Substitutions in a nanobody against restriction endonuclease fold toxin 7

The target is restriction endonuclease fold toxin 7 from Xanthomonadales, possibly one domain of it: MRKVANIGDKVAVQMGSGKTRFPDGIIESISLSEVKNVSRQGLTSQIRDYLQFSRDNNLRFDLYTNDDTKISGPLQAIIDAGDINHVRLPMN

The starting binder is a nanobody of 123 residues: DVQLVESGGGLVQPGGSLRLSCAASGFTSSIAAMSWFRQAPGKEREFIGAILVMIGLTYYADSEKGRFTISRDNSKNTLYLQMNSLRPEDTAVYYCAAIPRSSKYKHNTIDYWGQGTLVTVSS

Modelled complex:
């Protein structure tokens, strides 16, 4: 398990897909966090990688977006199922 | 079931510094983020910045970088706002807010507000 040290210190994490990703936070045995300041967020390969990694490592997947981000139907279904903890934040 | 109490407001001269505190109590394990806002007389409430409690990441509104610093004491569930080089236009009521991890609302995710602390910057 890799940990995030602080702001600006992203940690490379090997995903089950084989791709290397840089989540905004990872806390061993607790959570993986990703912050998206975007107008629309879908169920992308990045989100799928984080979801699978979180499941494989018993982590809560915390997805943070701005207040107005539009969530795609497929991603919303996963959020509604409880597999992603979605939190809207003020960002501007 | 989260309660927020701000403190540290008062009268300060231009160029001075002030540190605001926001003590969180109650069911604080449910908090995902804490933030500072302010509202000057006759103006809309303005976002200053926030901290993501779990990972310690801070971020600021574009206009507030450089003079204000947000920090948090994890052991005390206390949020701080360090304000330096204060100006008369910083006069406002400063509010602490908390965003729960399990918010269901897509558009309005801030359910917990403190009552505010007044900062007056004047000669």

The site consists mainly of target strands and the loop at the target's C terminus. Binder framework residues Phe37 and Phe47 join Ile99 and Ile110 of the third binding loop, CDR3, around target Pro90. From the binder's CDR2, Leu52 and Tyr59 meet target Leu89, while Met54 and Ile55 cover target Gly25, Ile27, Ile30 and Ser33.

All structures and binding changes here are computed, and none is confirmed by measurement. Numbering is sequential along each chain, with no antibody scheme. Each mutant is compared with the baseline, the best design so far, which changes only where stated.

1. The mutant combining lysine 106 to asparagine and histidine 107 to threonine is predicted to lose much of its affinity. In CDR3, Lys106 has no stable partner and His107 only grazes target Asp67 and Arg88. The mutant cannot be placed reliably on the target, which such slight contacts do not explain.

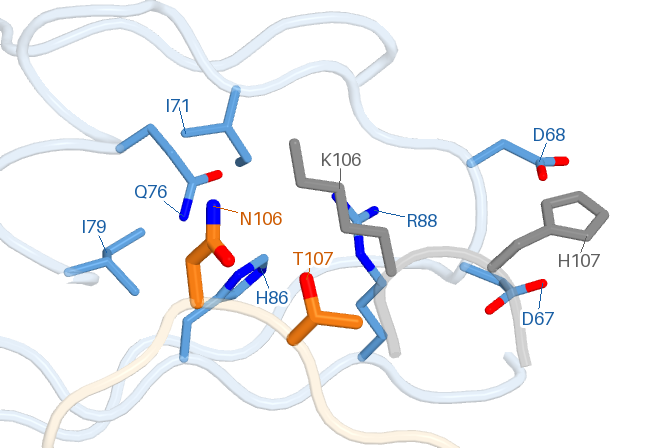
Lysine 106 to asparagine and histidine 107 to threonine, overlaid on the baseline pose, with old side chains gray, new ones orange and target residues, including Asp67 and Arg88, blue. These views use one predicted model apiece and draw its polar contacts as dashes; some don't hold up in repeat predictions, and the text doesn't count them.

2. With isoleucine 55 to arginine and threonine 109 to serine, the modelled nanobody seems a far weaker binder. Ile55 rests on target Gly25 and Ser33, whereas Thr109 in CDR3 makes no lasting contact. The mutant's binding position is uncertain. A long, charged side chain may fit poorly at 55, but neither substitution is tested alone.

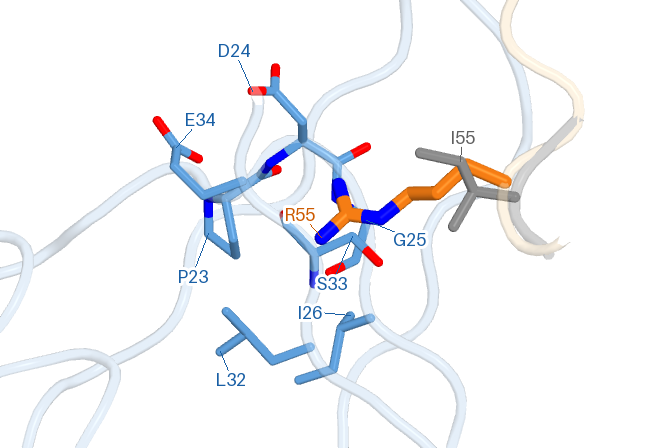
Isoleucine 55 to arginine, overlaid on the baseline pose, with target Asp24, Gly25 and Ser33.

3. For histidine 107 to isoleucine, predicted binding gets much worse. The histidine lies lightly against target Asp67 and Arg88, and without it no dependable complex emerges. These charged neighbours may suit a polar ring better than a branched side chain, though the contacts seem too faint for so large a loss.

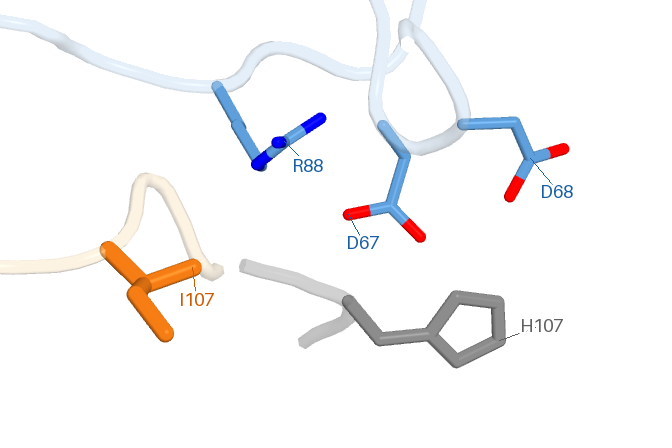
Histidine 107 to isoleucine, overlaid on the baseline pose, with target Asp67, Asp68 and Arg88.

4. Glycine 56 to threonine with threonine 58 to glutamine is computed to enhance affinity. Neither original CDR2 residue holds a steady contact. Now Thr56 brushes target Asn6, and the backbone of Gln58 hydrogen-bonds to that of target Val4. This bond needs no particular side chain, so the gain may reflect how the loop sits. Both substitutions enter the baseline.

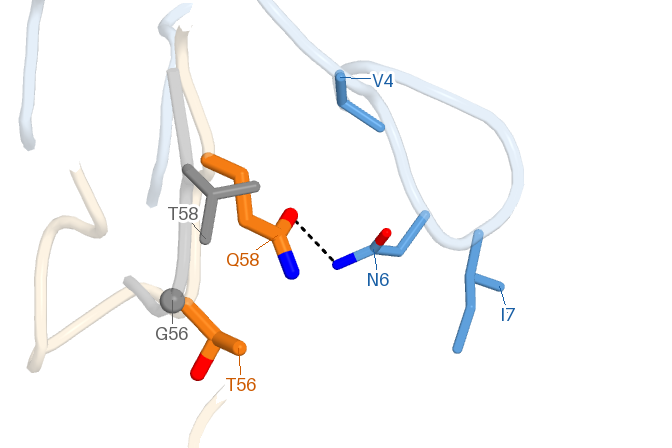
Glycine 56 to threonine and threonine 58 to glutamine, with target Val4, Asn6 and Ile7.

5. The tyrosine 59 to phenylalanine mutant is expected to lose affinity sharply. Tyr59 lies against target Met1, Lys3, Leu89 and Met91 and hydrogen-bonds to the backbone of target Pro90. Phenylalanine lacks only the hydroxyl, yet yields no reliable binding geometry, suggesting that this bond helps anchor the interface.

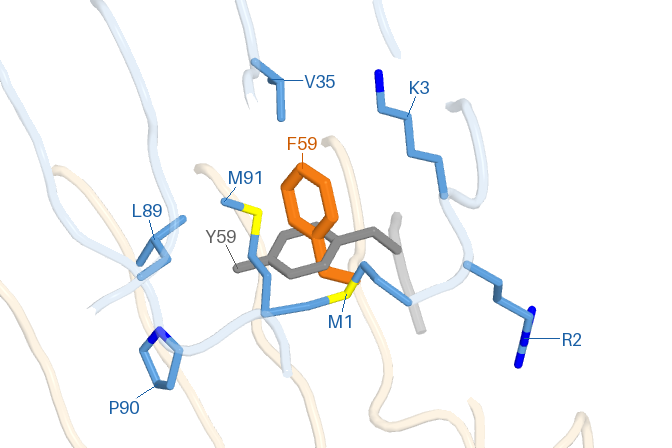
Tyrosine 59 to phenylalanine, with target Lys3, Leu89, Pro90 and Met91.

6. Modelled with leucine 52 to phenylalanine and arginine 101 to phenylalanine, the nanobody appears to bind far more weakly. Leu52 fits against target Tyr64 and Leu89, while Arg101 of CDR3 sits near the like charge of target Arg60. The mutant has no convincing placement. Crowding at 52 could outweigh any relief of repulsion, but the two effects are not separated.

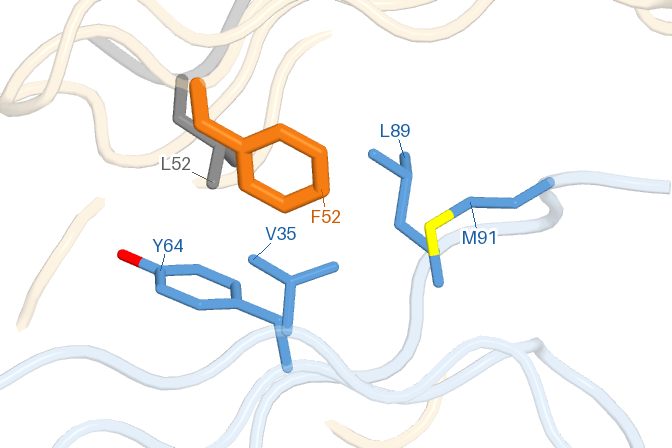
Leucine 52 to phenylalanine, with target Val35, Tyr64 and Leu89.

7. With tyrosine 59 to isoleucine and isoleucine 99 to glutamine, computed binding becomes far worse. The pair removes the tyrosine's ring and hydroxyl, and puts a polar amide where Ile99 meets target Leu89 and Pro90. Either change could upset this nonpolar patch, and the mutant's orientation is left in doubt.

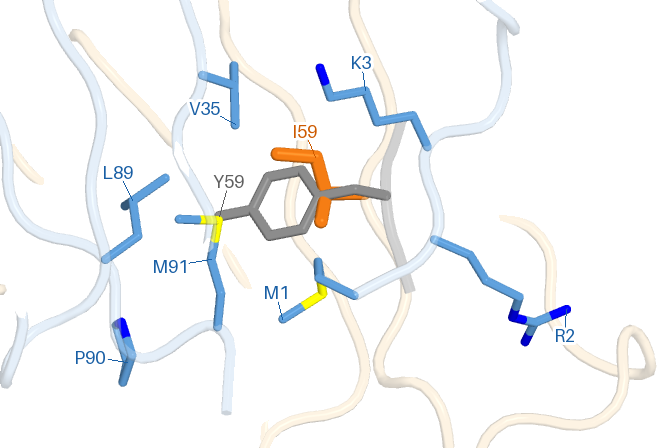
Tyrosine 59 to isoleucine, with target Leu89, Pro90 and Met91.

8. Serine 103 to tyrosine reduces predicted affinity. The serine, in CDR3, just reaches target His86, and the tyrosine finds no consistent partner. The larger ring adds no packing, but the contacts give no clear cause for the loss.

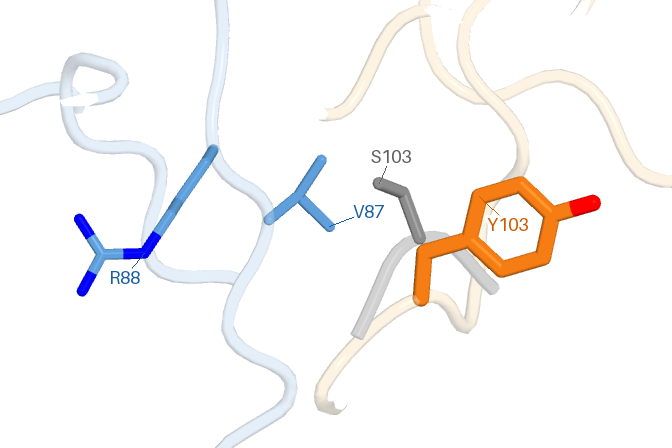
Serine 103 to tyrosine, with target Val87 and Arg88.

9. The leucine 52 to isoleucine mutant is predicted to gain a great deal of affinity. Both isomers contact target Tyr64 and Leu89, but now Ala33 of CDR1 also meets target Leu89, and binder His107 settles against target Asp67. Moving the branch nearer the backbone probably lets the surrounding loops seat more closely. Ile52 joins the baseline.

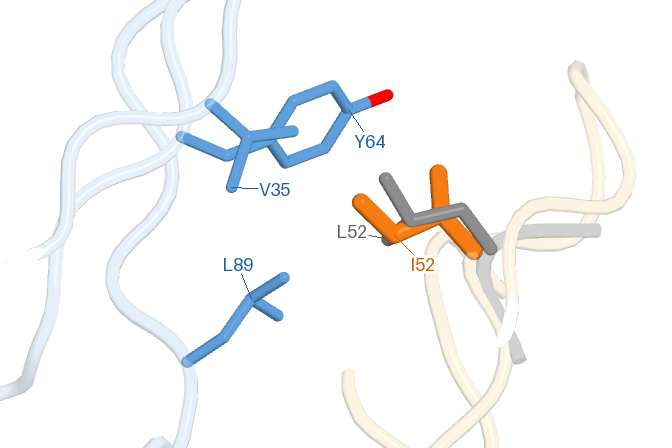
Leucine 52 to isoleucine, with target Val35, Tyr64 and Leu89.

10. Carrying glutamine 58 to threonine and histidine 107 to valine, the modelled mutant seems a weaker binder. Thr58 keeps the backbone bond to target Val4 and adds another hydrogen bond there. Val107, however, only skims target Asp67 and Arg88, and binder Tyr59 loses target Lys3. Losing the histidine's packing against the aspartate is a plausible cause.

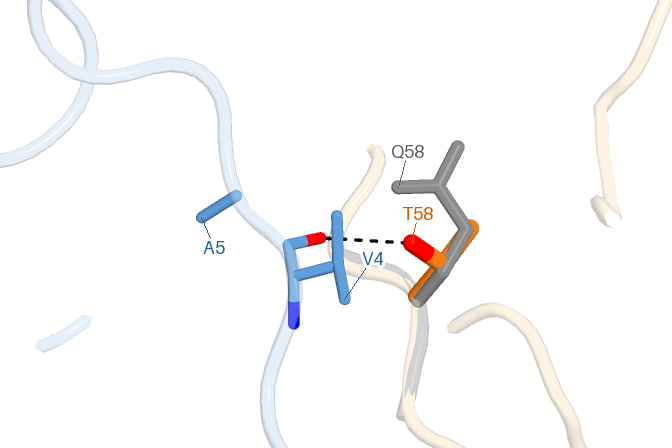
Glutamine 58 to threonine, with target Val4 and Ala5.

11. For leucine 57 to asparagine, predicted binding falls steeply. This CDR2 leucine lies against target Lys3 and Asp24, and the asparagine mutant cannot be positioned with confidence. Although both partners are charged, the leucine probably uses their hydrocarbon portions, which a polar amide would cover poorly.

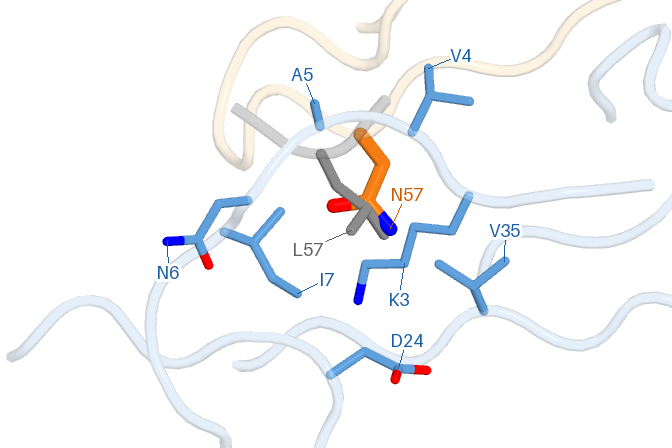
Leucine 57 to asparagine, with target Lys3, Asp24 and Val35.

12. Threonine 56 to glycine is roughly neutral for computed affinity. The threonine's packing against target Asn6 gives way to a faint contact with target Val4, while binder Leu57 gains target Val35. The side chain at 56 appears dispensable here, though the baseline keeps Thr56.

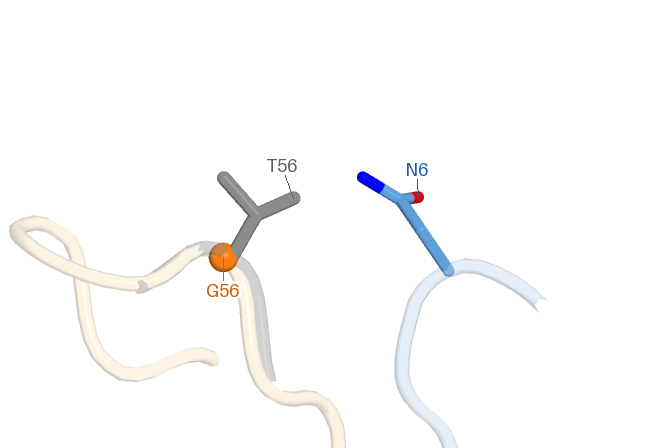
Threonine 56 to glycine, with target Asn6.

13. The glutamine 58 to threonine mutant is expected to keep about the baseline's affinity. The backbone bond to target Val4 persists and another hydrogen bond joins it, while binder His107 loosens from target Asp67. This points to Val107 as the liability in mutant 10, although lost packing on the aspartate cannot be the whole reason. Gln58 stays.

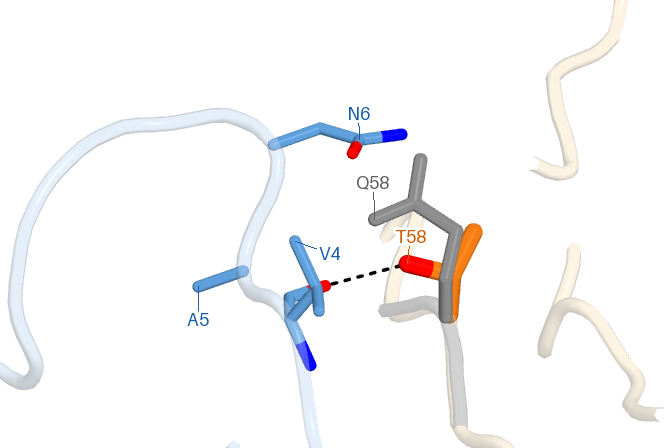
Glutamine 58 to threonine, with target Val4, Ala5 and Asn6.

14. The leucine 57 to valine mutant, as modelled, appears to bind more weakly. Valine retains target Lys3 but loses target Asp24, presumably for lack of reach. New contacts from binder Ile52 to target Val35 and from binder Tyr59 to target Pro90 do not compensate.

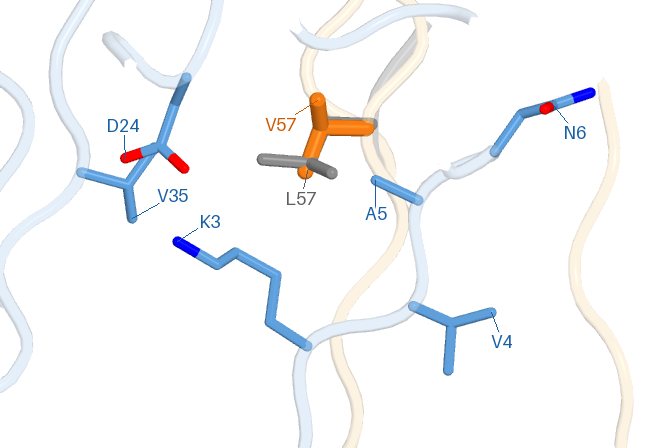
Leucine 57 to valine, with target Lys3, Asp24 and Val35.

15. With threonine 56 to glycine and leucine 57 to alanine, predicted binding gets much worse. Gly56 only grazes target Asn6, and Ala57 trades target Lys3 and Asp24 for a light touch on target Ala5. Binder Ala33 and Tyr59 lose target Leu89, and binder Ile55 loses target Gly25, although the tyrosine gains target Val35. Since Gly56 alone is tolerated, shortening residue 57 is the likely cause.

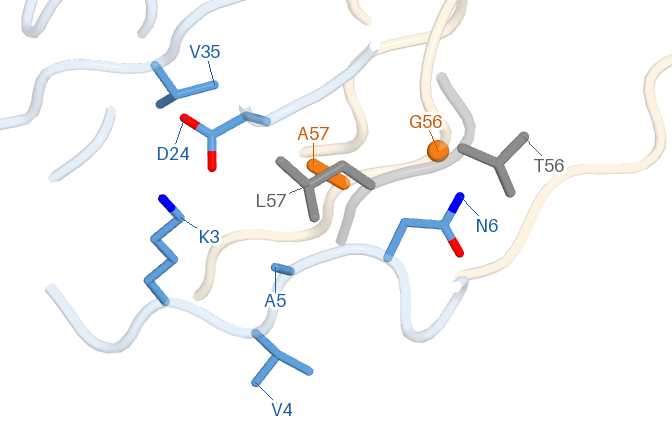
Threonine 56 to glycine and leucine 57 to alanine, with target Lys3, Ala5, Asn6 and Asp24.

16. Arginine 101 to glutamine is computed to be about neutral for affinity. Glutamine removes the positive charge near target Arg60 and makes only glancing contacts with target Arg60, Asp62, Tyr64, Asn85 and Val87. The apparent repulsion seems to cost little, and Arg101 remains in the baseline.

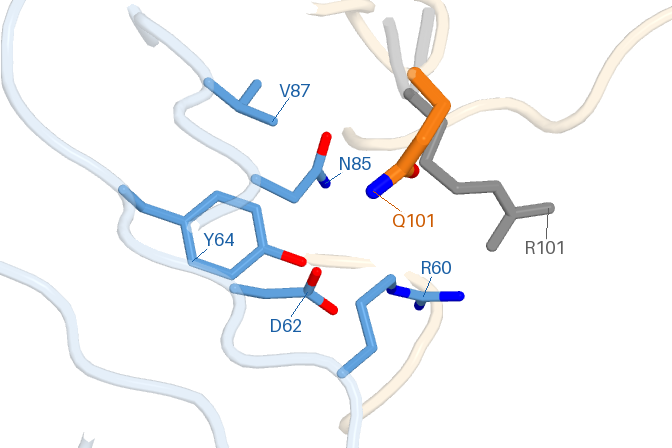
Arginine 101 to glutamine, with target Arg60, Asp62 and Tyr64.

17. The isoleucine 52 to valine mutant is predicted to lose affinity. Valine still meets target Tyr64 but no longer target Leu89, and a new contact between binder Leu57 and target Val35 does not make up for it. Branching near the backbone seems insufficient without isoleucine's extra carbon.

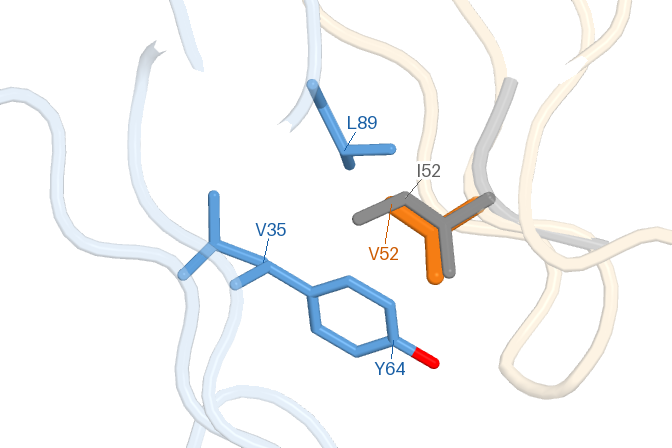
Isoleucine 52 to valine, with target Val35, Tyr64 and Leu89.

18. With proline 100 to leucine, the modelled nanobody seems a stronger binder. Either residue scarcely reaches target Val87, but binder Thr109 gains packing against target Leu89 and binder Ile110 against target Pro90, while binder His107 loses its hold on target Asp67. Releasing proline's backbone constraint may let CDR3 settle differently. Leu100 enters the baseline.

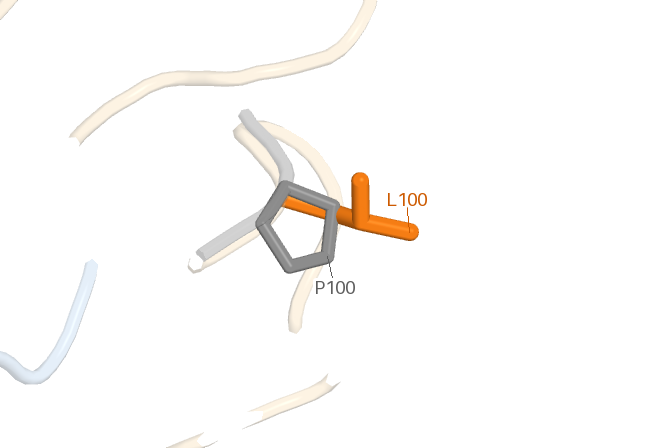
Proline 100 to leucine, with no target residue near enough to be drawn.

19. For leucine 57 to isoleucine with serine 103 to leucine, predicted binding becomes far worse. In this baseline Leu57 lightly spans target Lys3, Val4, Ala5, Asp24 and Val35, whereas Ile57 packs only against the lysine. Neither residue at 103 has a stable partner. Binder Ala32 gains target Val87 as binder Ala33 loses target Leu89. Both substituted positions have been sensitive before, so either could be responsible.

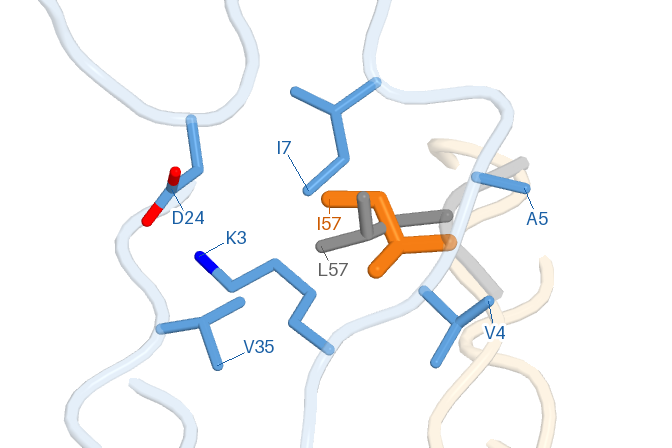
Leucine 57 to isoleucine, with target Lys3, Asp24 and Val35.

The best design is mutant 18, which carries leucine 52 to isoleucine, glycine 56 to threonine, threonine 58 to glutamine and proline 100 to leucine. It is predicted to bind far better than the start, and its interface is modelled with confidence.

Its sequence is: DVQLVESGGGLVQPGGSLRLSCAASGFTSSIAAMSWFRQAPGKEREFIGAIIVMITLQYYADSEKGRFTISRDNSKNTLYLQMNSLRPEDTAVYYCAAILRSSKYKHNTIDYWGQGTLVTVSS

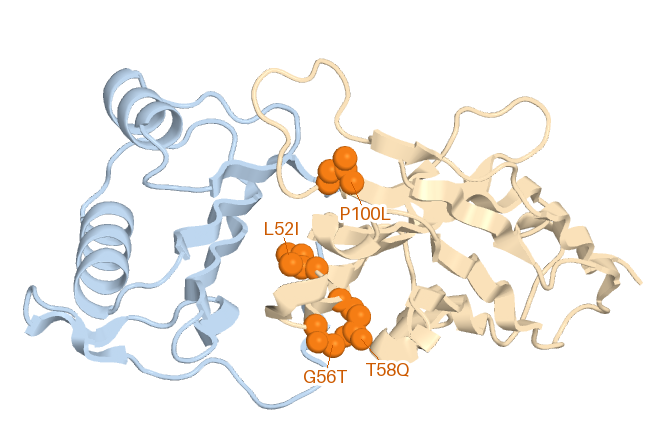
The whole final complex, with the target pale blue, the binder pale orange and the side chains that differ from the start as orange spheres.

The predictions favor a binder that encloses target Leu89, Pro90 and Met91 in closely fitted, largely nonpolar side chains. Binder Ala33, Phe37, Phe47, Ile52, Tyr59, Ile99, Thr109 and Ile110 supply this surface, though only 52 and 59 are varied alone. Isoleucine suits 52 better than leucine or valine, and 59 calls for tyrosine, probably for its hydrogen bond to the target backbone.

A second area of contact follows the target's N terminus. Binder Gln58 and Tyr60 pair through their backbones with target Val4 and Arg2, binder Asp62 hydrogen-bonds to target Met1, and binder Glu64 forms a salt bridge with target Arg2. Beside these, binder position 57 prefers leucine to every alternative tried. In CDR3, the predictions favor leucine over proline at 100 and retain histidine at 107, despite their slight direct contacts. Binder positions 56, 58 and 101 each tolerate the one alternative tested alone.

The changes to avoid, on these predictions, are removing the hydroxyl at 59, placing a shorter or polar residue at 57, putting a branched side chain at 107 and adding bulk at 103. Phenylalanine at 52, arginine at 55 and glutamine at 99 are also suspect, although each appears only alongside another substitution.